Biochemist: The target is a DUF3786 domain-containing protein from Alphaproteobacteria.

Target sequence: MIVGDCRVFAIESGITEAVENLSQLALGFFVIYVGGRAFGVRQPDASMLGCSFNAVEYRLQRRGTHVAPIPDDVPAAEVAAAYLDAFYRDTARTDYFGISRHQFVDALQSSGAIWAPDGDEAFDDGSHILQFDVDSRVRIIAFLNTGAPDDLPQTISEEWMGADLFYAIVSGWKTLFSMERTNRLKAITTRPPAV

Starting nanobody, numbered sequentially: EVQLVESGGGLVQAGGSLRLSCAASGFTFSILLAYWYRQAPGKEREWVAAITHGGSTVYADSVKGRFTISRDNSKNTVYLQMNSLKPEDTAVYYCNVLVSFSRDEPGEYWGQGTQVTVSS

Structural biologist: Every structure and binding outcome here is computed, not measured.

Biochemist: Take D104R in the binder's CDR3, where the starting design has no reliable pose to show contacts. Is the prediction beneficial, detrimental or neutral?

Structural biologist: Detrimental. The pose remains uncertain, so contacts offer no explanation. The starting design stays the incumbent.

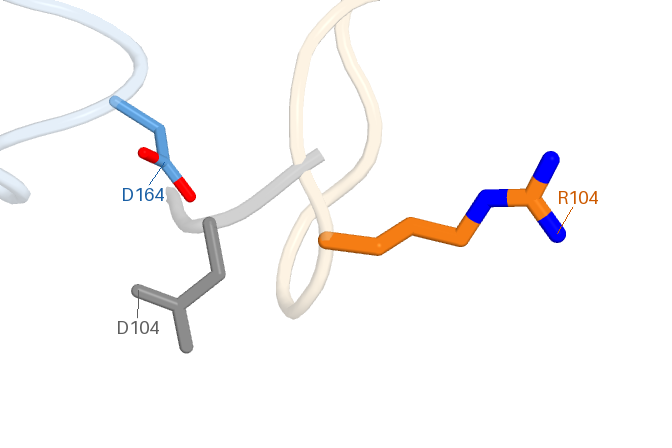
D104R near target D164, with the old binder overlaid on the new pose, the old side chain gray, the new orange and target residues blue. Here and below, any dashes link polar atoms that lie close in one sampled model; the description keeps to bonds found in a majority of the models.

Biochemist: CDR3's P106 likewise has no dependable contacts. With P106V, would predicted binding get stronger?

Structural biologist: Yes, and this variant becomes the incumbent. V106 rests against D164 and L165 on the target's helix. Replacing proline may free the loop to settle there.

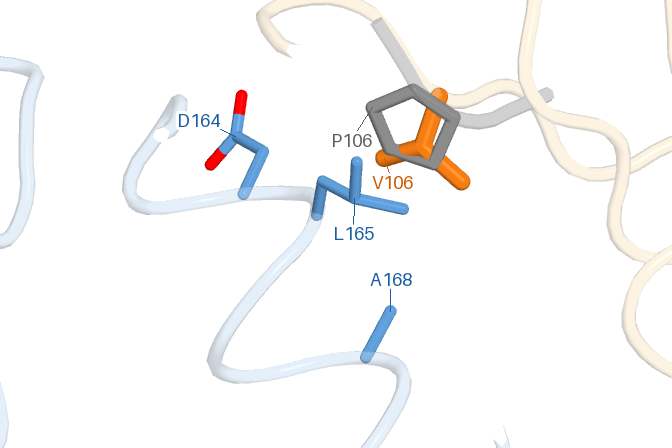
P106V with target D164, L165 and A168.

Biochemist: In CDR2, V58 lies against the target's helical M179 and E180. Is modelled binding better after V58L?

Structural biologist: Better, yes, so it carries forward. Leucine meets the same residues, and its longer reach probably fits them more snugly.

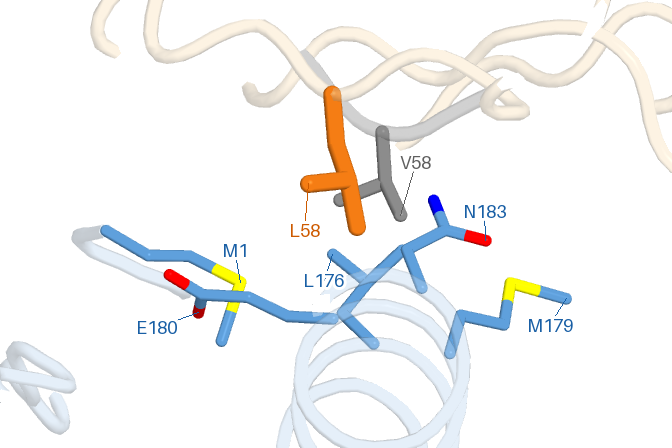
V58L with target L176, M179 and E180.

Biochemist: CDR3's R103 forms a salt bridge with target E159 and a backbone hydrogen bond with G162. Your verdict on R103G: tighter, looser or the same?

Structural biologist: About the same in the prediction, so R103 stays. Glycine makes no lasting contact, and binder L33 and T52 lose their packing on target V3 and I2. Binder L32 gains target L165, which may partly compensate.

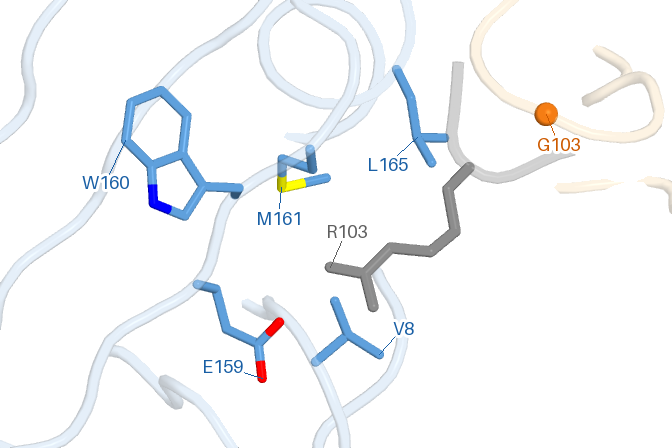
R103G with target E159, W160 and M161.

Biochemist: In the incumbent, D104 touches target G162 and hydrogen-bonds to its backbone. Can D104H be regarded as beneficial?

Structural biologist: No, it is predicted to be detrimental and is dropped. Histidine leans on target M161 instead, apparently a poor trade for the G162 contacts.

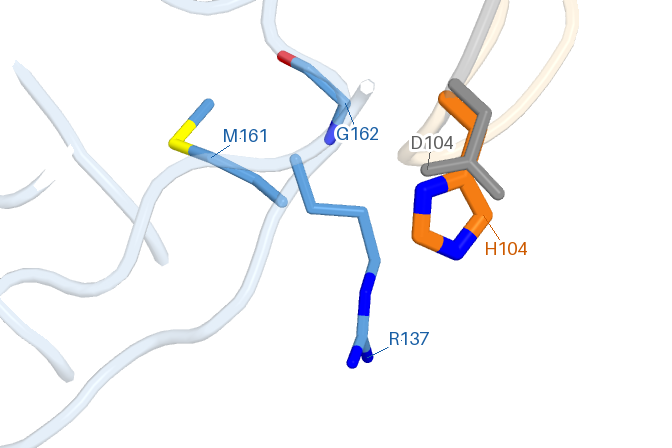
D104H with target R137, M161 and G162.

Biochemist: CDR2's H53 only grazes G4, in a target loop. Which label does the prediction give H53L?

Structural biologist: Beneficial, making it the incumbent. Leucine settles against target D5, perhaps reaching that loop more comfortably than the rigid ring.

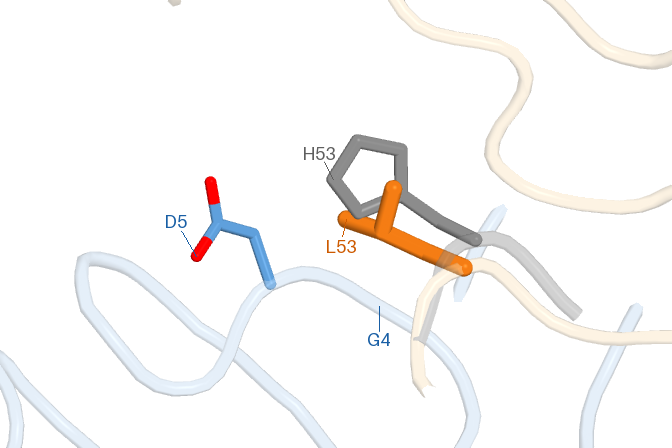
H53L with target G4 and D5.

Biochemist: With L53 now against target D5, would L53S strengthen predicted binding?

Structural biologist: No, it would weaken it, so leucine stays. Serine hydrogen-bonds to the target's G4 backbone but gives up D5, and binder R103 loses touch with target V8. Serine is probably too short.

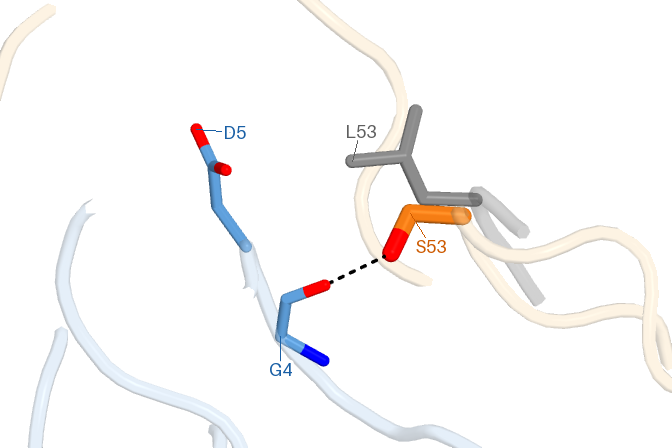
L53S with target G4 and D5.

Biochemist: A50 in CDR2 just brushes the target's helical L176. Is binding expected to be better after A50L?

Structural biologist: No, far worse, and A50 remains. Leucine contacts target L176 and M179, but binder L98 loses target A168. The added bulk may prop the two surfaces apart.

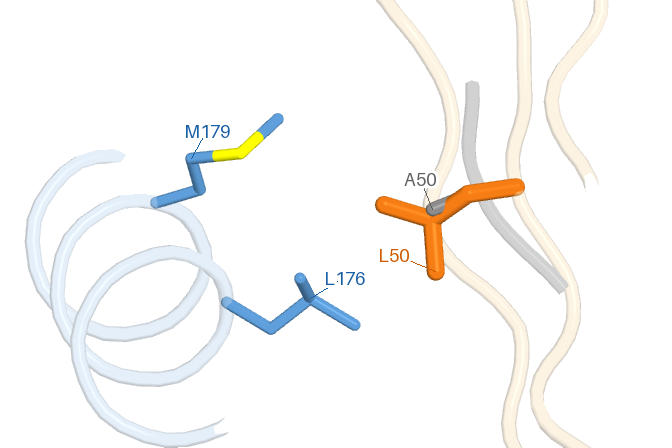
A50L with target L176 and M179.

Biochemist: CDR3's S100 makes only glancing contact with target L165. Is S100I tighter, looser or the same?

Structural biologist: Tighter in the model, and it is kept. Isoleucine packs against L165, and binder L32 gains target I169, though L98 loses A168. A nonpolar side chain likely suits this greasy stretch of helix.

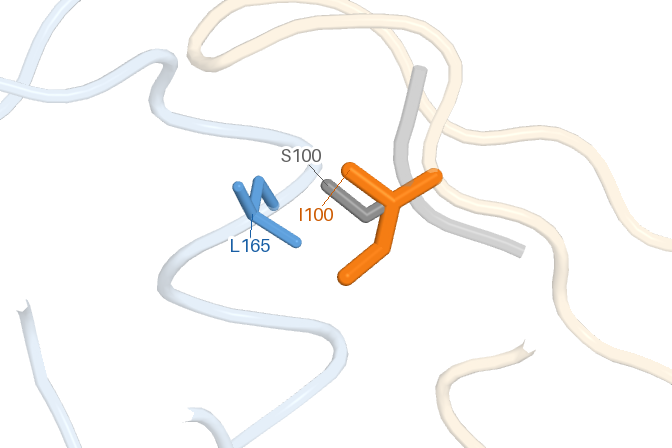
S100I with target L165.

Biochemist: D104 now has a salt bridge with target R137 alongside its G162 contacts. Does D104Y count as beneficial?

Structural biologist: No, it is predicted to be inconsequential, so the incumbent stands. Tyrosine lies across target R137, M161 and G162, while binder R103 loses V8. The broader packing may offset the lost polar bonds.

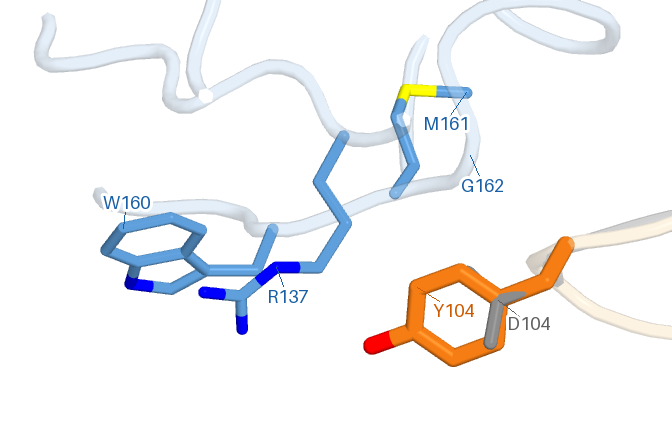
D104Y with target R137, M161 and G162.

Biochemist: Back to A50 and its faint contact with target L176. How would you label A50W?

Structural biologist: Strongly detrimental in the prediction, so it is discarded. Tryptophan reaches target M1, L176 and M179, and binder L58 and V106 gain N183 and A168. But binder Y59 loses its backbone hydrogen bond to N183. As with leucine, crowding probably outweighs the added contacts.

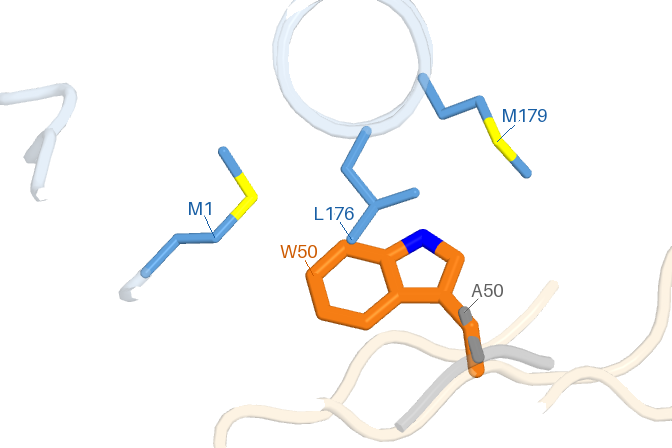
A50W with target M1, L176 and M179.

Biochemist: CDR2's G54 has no consistent contact with the target. Would G54A make modelled binding stronger?

Structural biologist: Yes, giving a new incumbent. The methyl group meets I2 on the target's first strand, although binder R103 loses V8. Alanine plausibly fills a small gap and steadies the loop.

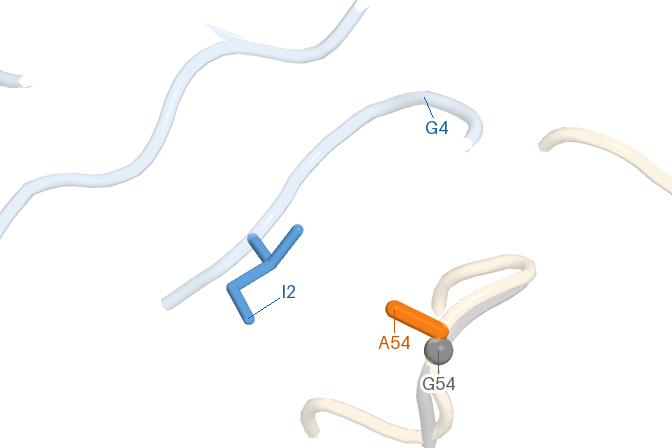
G54A with target I2 and G4.

Biochemist: Here D104 touches target G162 and bonds to its backbone. Is predicted binding better after D104A?

Structural biologist: Not better; essentially unchanged, so D104 stays. Alanine contacts target L165 instead. Since alanine and tyrosine both serve, the aspartate's bonds look replaceable. Arginine and histidine can carry positive charge, which might sit badly near target R137, but that is tentative.

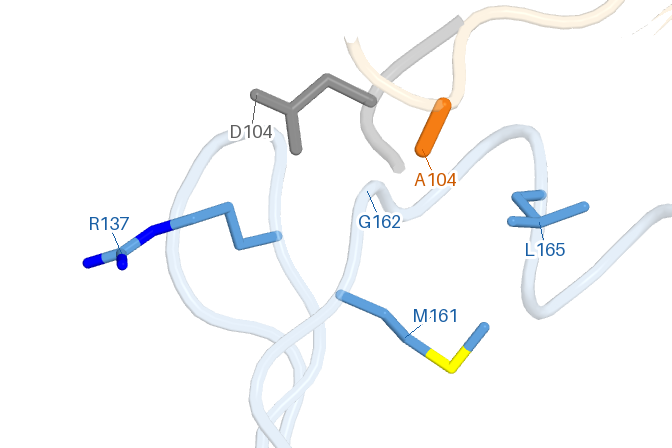
D104A with target R137, G162 and L165.

Biochemist: L53 still rests on target D5. What is the verdict on L53E?

Structural biologist: The same predicted binding, and leucine is retained. Glutamate only skims target G4 and D5. The contacts don't explain the tie, though a fairly long, flexible side chain may matter more than greasiness.

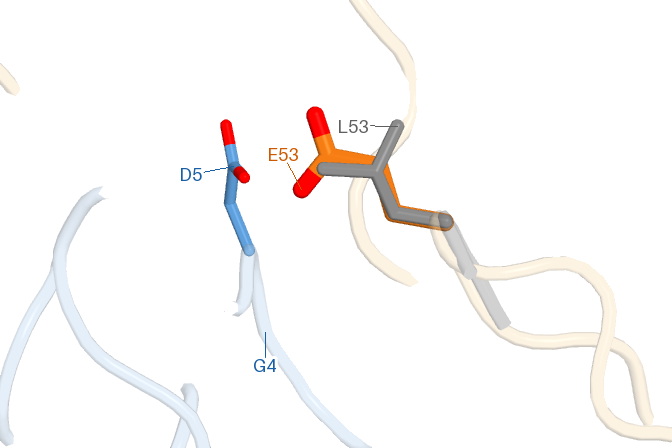
L53E with target G4 and D5.

Biochemist: L58 sits against target L176, M179 and E180. Can L58K be considered beneficial?

Structural biologist: No, it is detrimental in the model and is set aside. Lysine forms a salt bridge with E180 and touches target M1, and binder L33 gains V3. However, it abandons L176 and M179, and binder Y35 also loses L176. Hydrophobic packing seems worth more here than the charge pair.

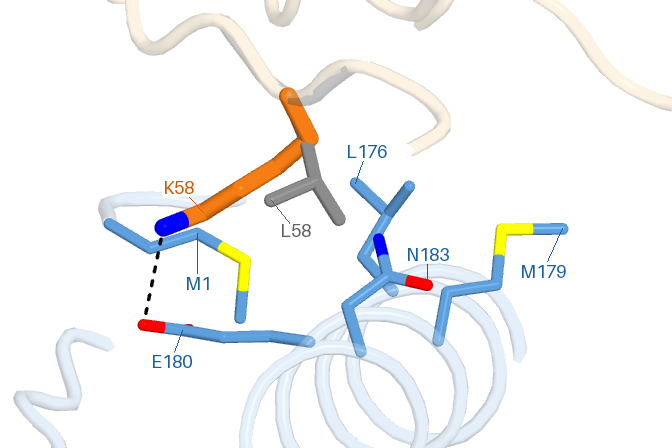
L58K with target M1, L176, M179 and E180.

Biochemist: A54 nestles against target I2. Is A54I expected to be beneficial, detrimental or neutral?

Structural biologist: Detrimental, so alanine stays. Isoleucine still meets I2, and binder L33 gains target V3, so lost contacts aren't the explanation. A bulky, branched residue may strain a turn that accommodates a methyl group.

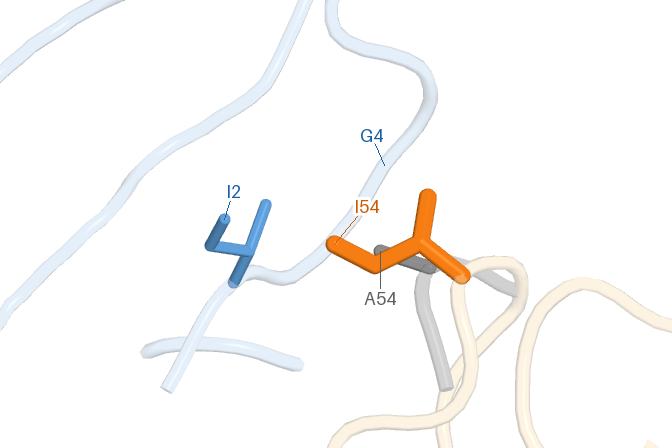
A54I with target I2 and G4.

Biochemist: Which design comes out best overall?

Structural biologist: The one carrying H53L+A54 in place of glycine, together with the other kept changes: in full, H53L+G54A+V58L+S100I+P106V. It has a confidently modelled interface and is predicted to bind far better than the start.

Final sequence: EVQLVESGGGLVQAGGSLRLSCAASGFTFSILLAYWYRQAPGKEREWVAAITLAGSTLYADSVKGRFTISRDNSKNTVYLQMNSLKPEDTAVYYCNVLVIFSRDEVGEYWGQGTQVTVSS

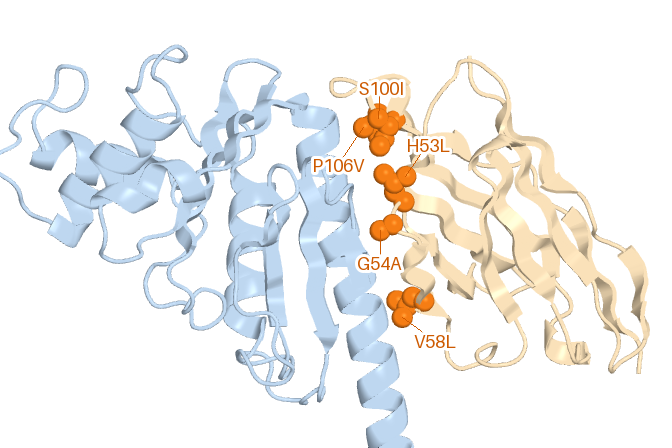
The final complex, with the target pale blue, the binder pale orange and side chains that differ from the start as orange spheres.

Biochemist: So what does this target want from a binder?

Structural biologist: The predictions favor nonpolar cover along its helix. Binder L32, I100 and V106 share target L165, A168 and I169. Further along, binder Y35, framework W47 and L58 cover L176, M179 and E180, while the Y59 backbone hydrogen-bonds to N183.

At the target's N-terminus, binder T52 and S56 hydrogen-bond to the I2 backbone. The models prefer a small alanine at 54 against I2, and leucine or glutamate at 53 beside D5. Binder R103 and D104 bond to the target's strand from E159 to G162, but each can be replaced with little predicted cost.

Above all, the predictions argue against bulk at binder position 50. They also disfavor isoleucine at 54, serine or histidine at 53, lysine at 58, and arginine or histidine at 104.